Interviewer: The target is the periplasmic divalent cation tolerance protein CutA from Granulibacter bethesdensis.

Target sequence: MTEEKPVVVYATCADEEEARRIGRALIEACLAACVNMRPHTAIYRWNGQIEEGAEFGLLIKTTASQQEAAMALIRQMHSYELPGILCLHVAGGDPAYLQWICDNAGGQR

Starting nanobody: QVQLQESGGGLVQAGGSLRLSCAASGSTISGDLVGWYRQAPGKQREFVAISYKDIDVAAGSVKGRFTISRDNAKNTVYLQMNSLEPEDTAVYYCNVLVGSENYWGQGTQVTVSA

A model of the two together, with the target as the first chain:
Amino acid sequence: MTEEKPVVVYATCADEEEARRIGRALIEACLAACVNMRPHTAIYRWNGQIEEGAEFGLLIKTTASQQEAAMALIRQMHSYELPGILCLHVAGGDPAYLQWICDNAGGQR
Amino acid sequence: QVQLQESGGGLVQAGGSLRLSCAASGSTISGDLVGWYRQAPGKQREFVAISYKDIDVAAGSVKGRFTISRDNAKNTVYLQMNSLEPEDTAVYYCNVLVGSENYWGQGTQVTVSA
């Protein structure tokens, strides 16, 4: 079949409730195989000031063919004016795990 | 078993409009994730628009031009396509996620001429 490539979408959320809500939606919509949720502290410049605050990160295991839909849904559900949403290339990984991502993220299921 | 039938495709000049319809039978689709995907010759199938609960999203390439909608009384999903471009030429597929199971239509051809 067509060669499907795994990718990771990384998104930052304001808190655990937002991260869980968005993560569950991605899984329910079959736009991701897996979503990891992690608390973190962000340090960034905003309006000329250095800000620091607690956030939640989402590491979203999906595919090249589904990543645009996943990011569009994250964007629509997000509380931030400018949410951090990135698509990351997967340079390699455990073959069985990469295949599992491709088997479990997509409308073909 | 859910069955999906697309209609409304055809040949249209650039700048024109089409409305695609996807009639579902075998189950009601109210409350389910619905969407439209497309596949051009030699390309992988790509996301066009989905409606998840009360949230509608569209691919960047069609945002502002294409609108997904549904009429639950008619058990039908629509894709309104405005300002069509030759790059929109593709077979368009309706998709519905019922429970954990995806259903696909057989596709309808849209051809946009310069």

Designer: Every structure and binding outcome here is computed, not measured.

Interviewer: What is the expected effect of Tyr52→Arg + Asn95→Thr in the binder?

Designer: It is expected to diminish binding greatly. Tyr52, in CDR2, lies against the target's Ala25, Glu28, Ala29 and Leu73 and hydrogen-bonds to Glu28, while Asn95 makes no consistent contact. The variant cannot be placed reliably. Arginine may cover that largely nonpolar patch poorly, though either substitution could be responsible.

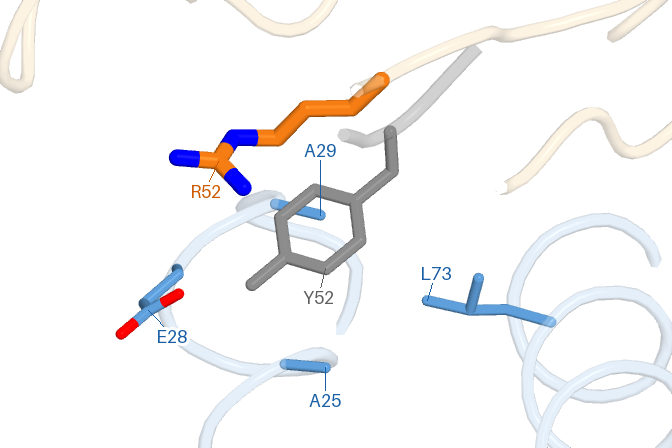
Tyr52→Arg is overlaid on the earlier pose, with the old side chain gray, the new one orange, and target Ala25, Glu28, Ala29 and Leu73 blue. These views use one predicted model apiece and draw its polar contacts as dashes; the discussion ignores those that don't recur across predictions.

Interviewer: If I introduce Leu97→Tyr, does binding go down?

Designer: Yes, predicted binding drops. At this CDR3 position, both residues rest on the target's Ala29 and Cys30, so the larger ring finds no new partner. Elsewhere, binder Gly60 loses its backbone hydrogen bond to target Glu68.

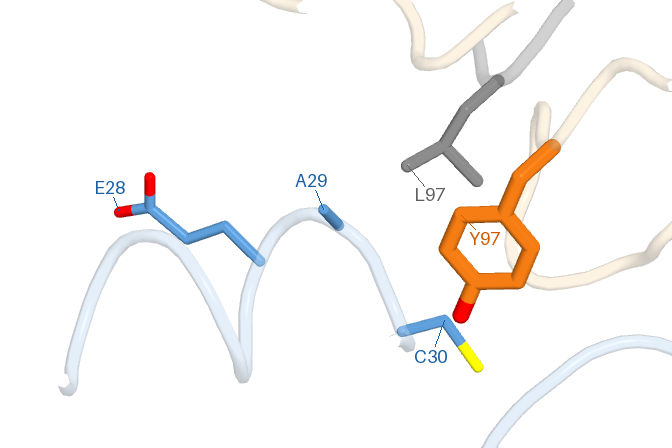
Leu97→Tyr is shown with target Glu28, Ala29 and Cys30.

Interviewer: How would you describe the impact of Lys53→Tyr + Asn102→Arg?

Designer: Negligible, by prediction, so neither is kept. Tyrosine gives up Lys53's salt bridge to target Glu28. Arg102 trades asparagine's contact with target Gly107 for one with Gly106, and hydrogen-bonds to the backbone of Ala29 and Gly106. The loss and gain may cancel.

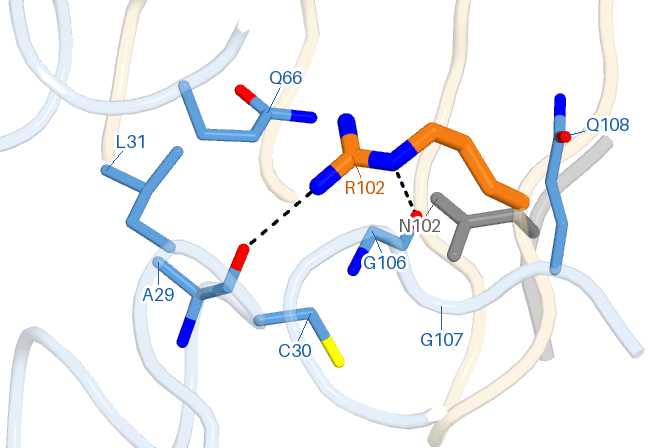
Asn102→Arg is shown with target residues including Ala29, Gly106 and Gly107.

Interviewer: Gain, loss or no change from Asp56→Ser + Asn102→Thr?

Designer: Essentially no predicted change, and the starting design remains the baseline. Position 56 only grazes target Gln76 either way, and threonine, small and polar like asparagine, keeps the contact with target Gly107. Binder Gly60's hydrogen bond disappears here too, suggesting it matters little.

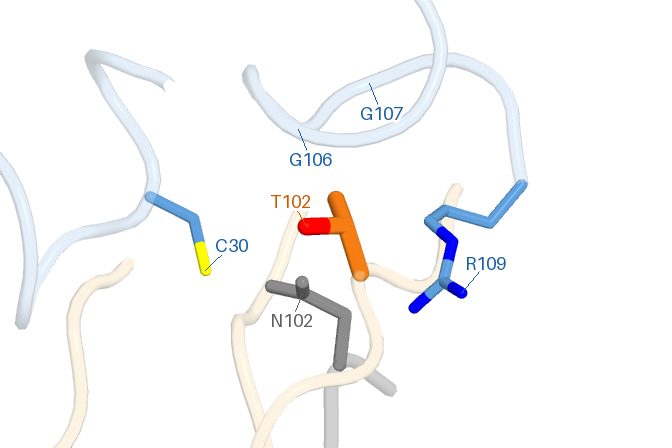
Asn102→Thr is shown with target Cys30, Gly106, Gly107 and Arg109.

Interviewer: What should I expect from Val57→Ala + Leu97→Arg?

Designer: Enhanced binding is expected, and this becomes the baseline. Where leucine simply rested on target Ala29 and Cys30, arginine hydrogen-bonds to their backbone and to Gln66, and lies against Cys30 and Gly106. Its several hydrogen-bond donors plausibly suit the carbonyls exposed where a helix ends.

Ala57 keeps target Ala72 but lets go of Gln76. Meanwhile, binder Leu33 reaches target Leu31, and binder Ile50 reaches Ala69 and Leu73. The smaller residue may allow closer seating, but the two effects cannot be separated.

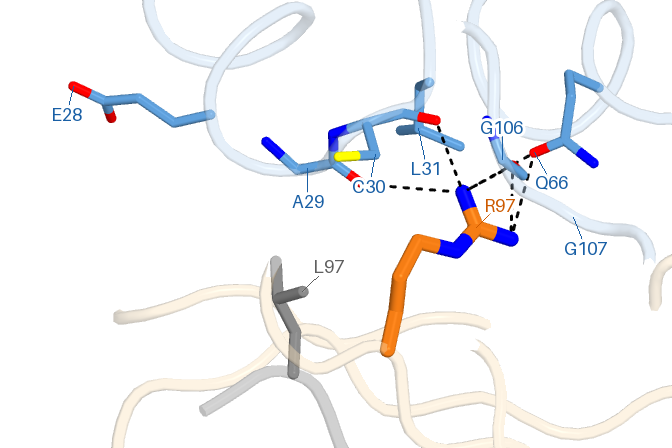
Leu97→Arg is shown with target residues including Ala29, Cys30, Gln66 and Gly106.

Interviewer: Does binding go down with Glu101→Arg?

Designer: No, it is predicted to go up, and Arg101 joins the baseline. Glutamate had no stable contact and arginine only brushes target Gln108, so the contacts do not explain the gain.

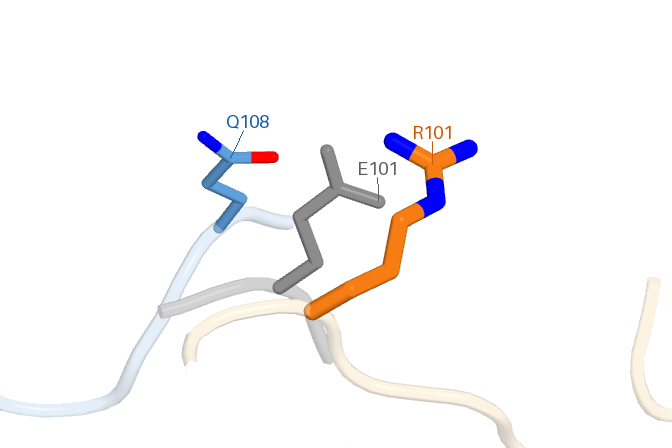
Glu101→Arg is shown with target Gln108.

Interviewer: What is the impact of Ala57→Leu + Arg97→Phe?

Designer: Strongly negative, the prediction says, with no dependable binding arrangement. In the baseline, Arg97 hydrogen-bonds to target Gln66 and the backbone of Ala29, Cys30 and Gly106, which a phenyl ring cannot do. Leucine may also crowd the spot where Ala57 meets target Ala72.

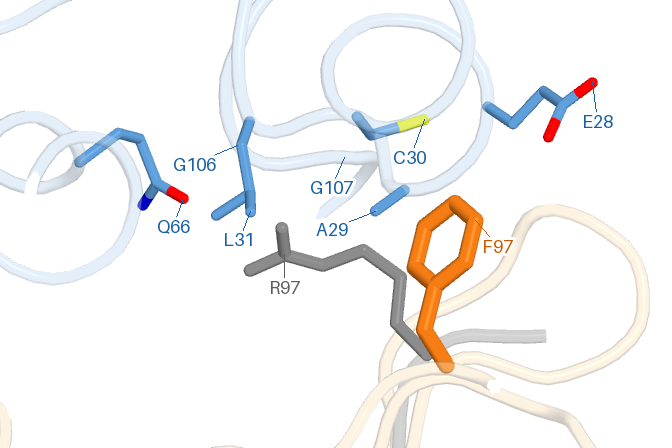
Arg97→Phe is overlaid on the earlier pose, with target residues including Ala29, Cys30, Gln66 and Gly106.

Interviewer: Is Ala58→Tyr a gain, a loss or neither?

Designer: A predicted loss. Both side chains merely skim target Ala72. Binder Asn102 gains contact with target Gly107, and binder Lys63 is no longer near the like charge of target Arg75. However, Arg97 loses its bonds to the target backbone at Ala29 and Gly106, so the harm may be indirect.

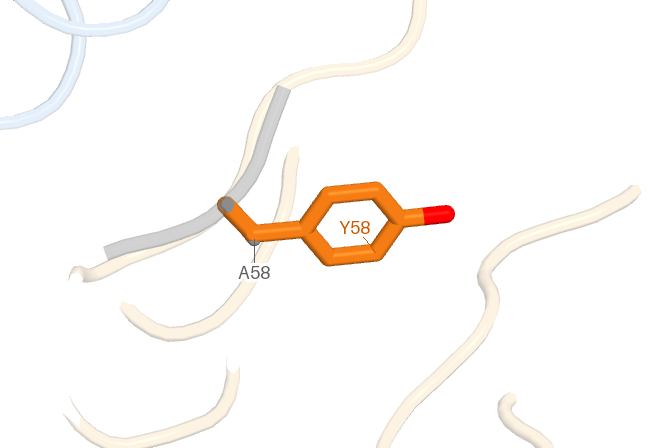
Ala58→Tyr is shown with no target residue near enough to draw.

Interviewer: What effect is expected from Leu33→Ile + Lys53→Arg?

Designer: Binding is expected to fall sharply, and the model finds no convincing placement. Leu33, in CDR1, sits against target Ala29 and Leu31, while Lys53 pairs with target Glu28. Both substitutions preserve chemical class, so shape may be the issue: isoleucine branches nearer the backbone, and arginine has a broader tip.

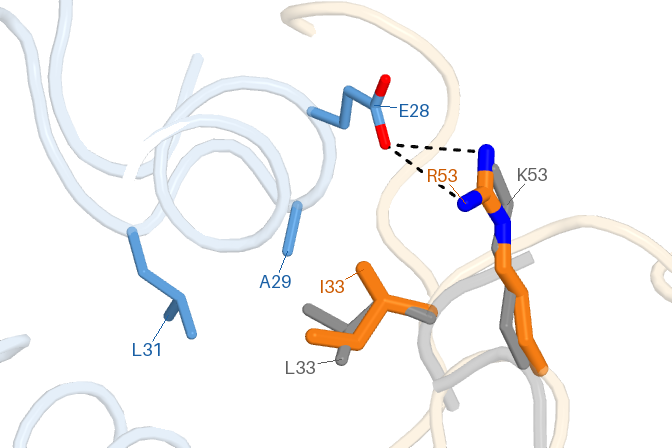
Leu33→Ile + Lys53→Arg is shown with target Glu28, Ala29 and Leu31.

Interviewer: If I make Leu33→Val + Asp56→Leu, does binding drop?

Designer: Yes, steeply in the prediction. The shorter valine keeps target Ala29 but misses Leu31, while position 56 still hardly meets Gln76. Binder Ile50 trades target Ala69 for Leu31, binder Glu46 approaches the like-charged target Glu68, and binder Ser100 and Asn102 lose their backbone bonds to target Gln108. Early branching at 33 is again a suspect, though never tested alone.

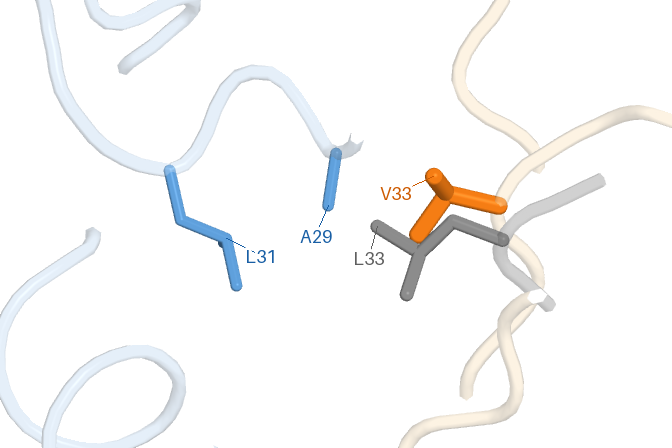
Leu33→Val is shown with target Ala29 and Leu31.

Interviewer: How would you describe the impact of Gly99→Ser + Ser100→Arg?

Designer: Positive, as modelled, and both enter the baseline. Arg100 retains serine's backbone-to-backbone hydrogen bond with target Gln108 and adds contact with Cys30, which binder Arg97 also touches again. Ser99 loses glycine's faint contact with that cysteine. Better coverage of Cys30 by long side chains may explain the gain, though serine could also stiffen the loop.

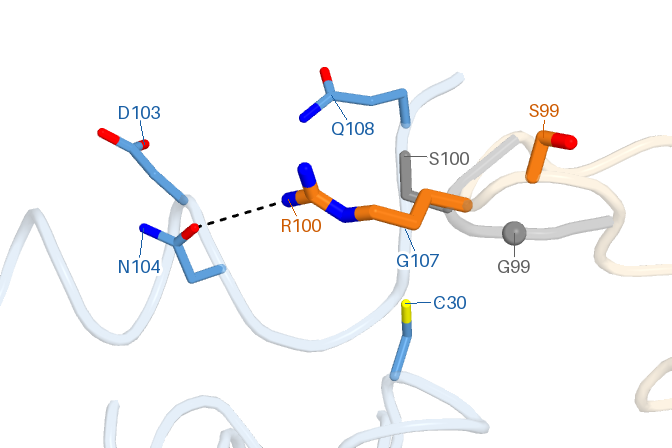
Gly99→Ser + Ser100→Arg is shown with target Cys30, Asp103, Asn104, Gly107 and Gln108.

Interviewer: Gain, loss or no change from Leu33→Phe + Arg100→Lys?

Designer: A computed loss. Lysine keeps Arg100's contacts, but phenylalanine holds only target Leu31, dropping Ala29. Binder Arg97 loses its packing against target Cys30 and its bond to Gly106, although Asn102 picks up target Gly107. The ring may fit poorly, but lysine cannot be cleared of blame.

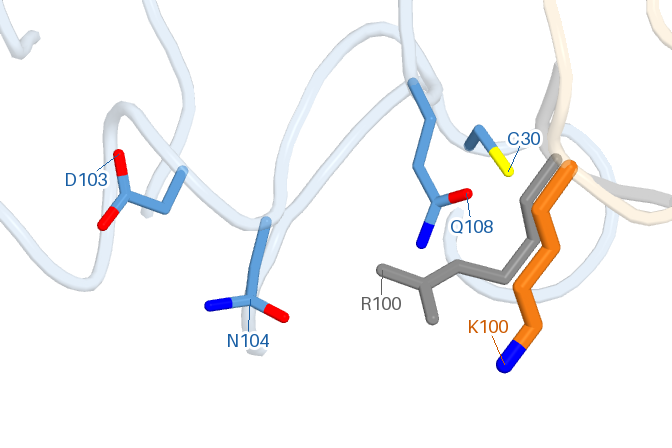
Arg100→Lys is shown with target Cys30, Asp103, Asn104 and Gln108.

Interviewer: What is the expected effect of Arg97→Leu + Arg101→Glu?

Designer: Much weaker binding is expected. Restoring Leu97 leaves only contact with target Cys30, without any of arginine's hydrogen bonds. Arg101 by now bonds to the backbone of target Arg109, whereas glutamate just brushes Gln108 and Arg109. This stretch of the target appears to favor hydrogen-bond donors.

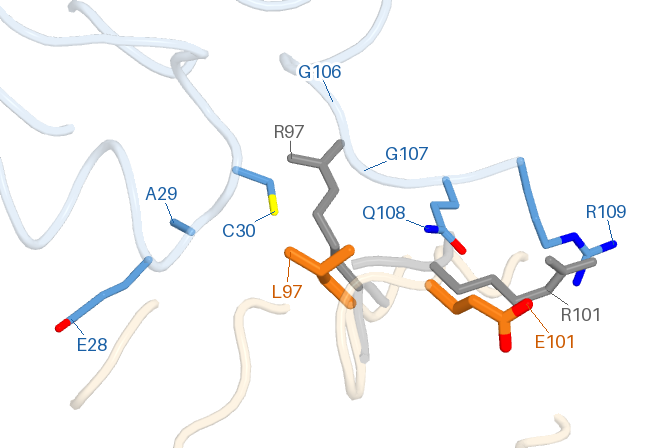
Arg97→Leu + Arg101→Glu is shown with target residues including Ala29, Cys30, Gly106, Gln108 and Arg109.

Interviewer: Does binding go down with Ala57→Val + Asn102→Ser?

Designer: Yes, it is predicted to drop. Valine regains target Gln76. Serine touches target Gly107 and keeps the Gly106 bond and the backbone pairing with Gln108, but loses asparagine's additional bond to Gln108. Binder Arg97 also loses its bonds to target Ala29 and Gly106, and Arg100 leaves Cys30. Either substitution might unsettle CDR3.

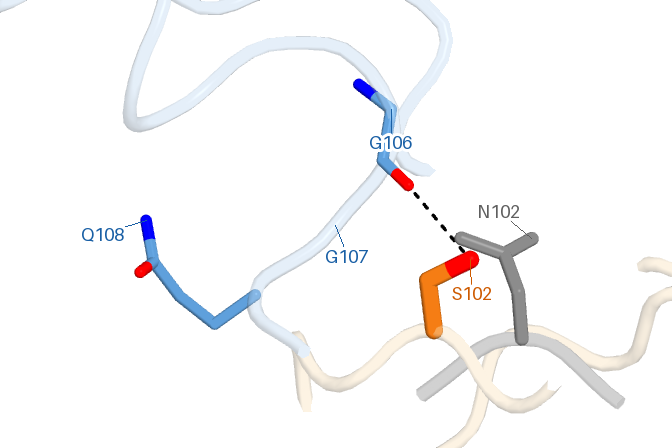
Asn102→Ser is shown with target Gly106, Gly107 and Gln108.

Interviewer: What impact does Ile50→Arg + Arg97→Ser have?

Designer: A large negative one in the prediction, which yields no trustworthy complex. Ile50 lies on target Ala69 and Leu73, a nonpolar surface where burying a charge is probably costly. Serine is also likely too short to span Arg97's hydrogen-bond partners.

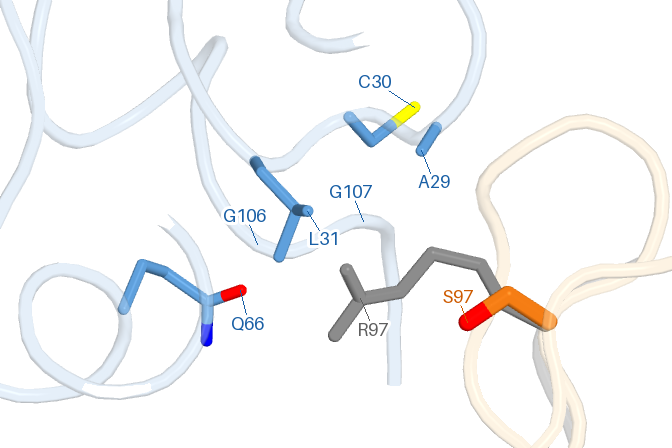
Arg97→Ser is overlaid on the earlier pose, with target residues including Ala29, Cys30, Gln66 and Gly106.

Interviewer: Gain, loss or no change from Arg97→Lys + Asn102→Lys?

Designer: A large predicted loss. Lys97 still bonds to target Cys30 and Gln66, but no longer to Ala29 or Gly106. Lys102 keeps the backbone pairing with target Gln108, loses asparagine's other hydrogen bonds, and settles against Gly107 and the positively charged Arg109. Both repulsion and the loss of arginine's broad donor group may contribute.

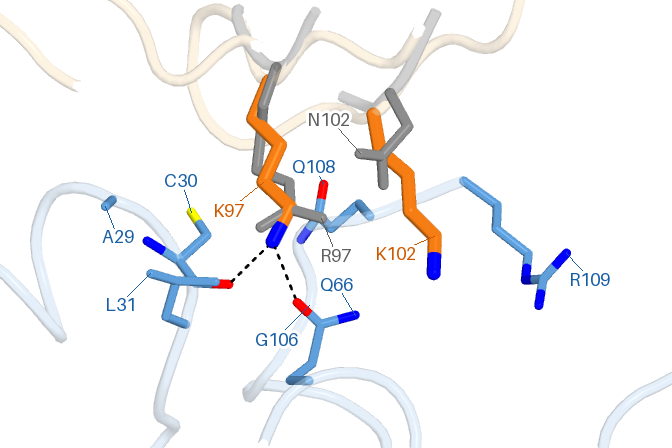
Arg97→Lys + Asn102→Lys is shown with target residues including Ala29, Cys30, Gln66, Gly106, Gln108 and Arg109.

Interviewer: Which design comes out best?

Designer: The one carrying Val57→Ala + Leu97→Arg + Gly99→Ser + Ser100→Arg + Glu101→Arg. It is predicted to bind far better than the start, with a confidently modelled interface.

Final sequence: QVQLQESGGGLVQAGGSLRLSCAASGSTISGDLVGWYRQAPGKQREFVAISYKDIDAAAGSVKGRFTISRDNAKNTVYLQMNSLEPEDTAVYYCNVRVSRRNYWGQGTQVTVSA

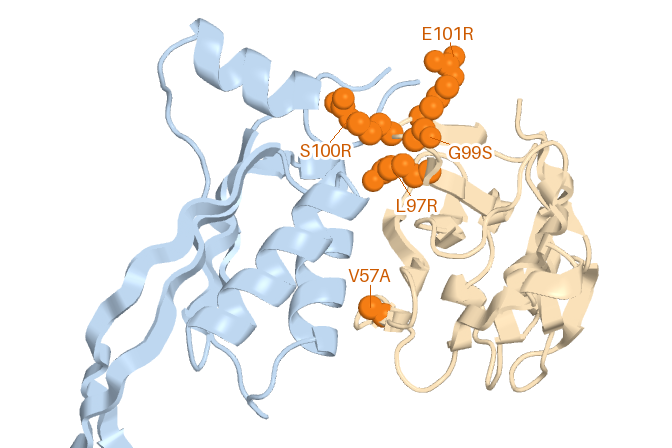
The final complex shows the target in pale blue, the binder in pale orange, and side chains that differ from the start as orange spheres.

Interviewer: What does this target want from a binder?

Designer: Against the target's helices, the predictions favor a closely fitted, mostly nonpolar face. Binder Leu33 covers target Ala29 and Leu31, while binder Phe47, Ile50, Ile55 and a small Ala57 line the helix bearing Ala69, Ala72 and Leu73. Binder Tyr52 and Lys53 hold target Glu28 by a hydrogen bond and a salt bridge. Phe47 and Ile55 are never varied, so their role rests on contacts alone.

Against the target's exposed backbone, the predictions favor hydrogen-bond donors in CDR3. Binder Arg97 links target Ala29, Cys30, Gln66 and Gly106, while binder Arg100, Arg101 and Asn102 engage the target's tail from Gly106 to Arg109.

They disfavor variants that replace Leu33 or Arg97, put arginine at 50 or 52, add bulk at 57 or 58, or place lysine at 102. Most of those warnings come from paired substitutions, so they apply more firmly to the combinations than to any single residue.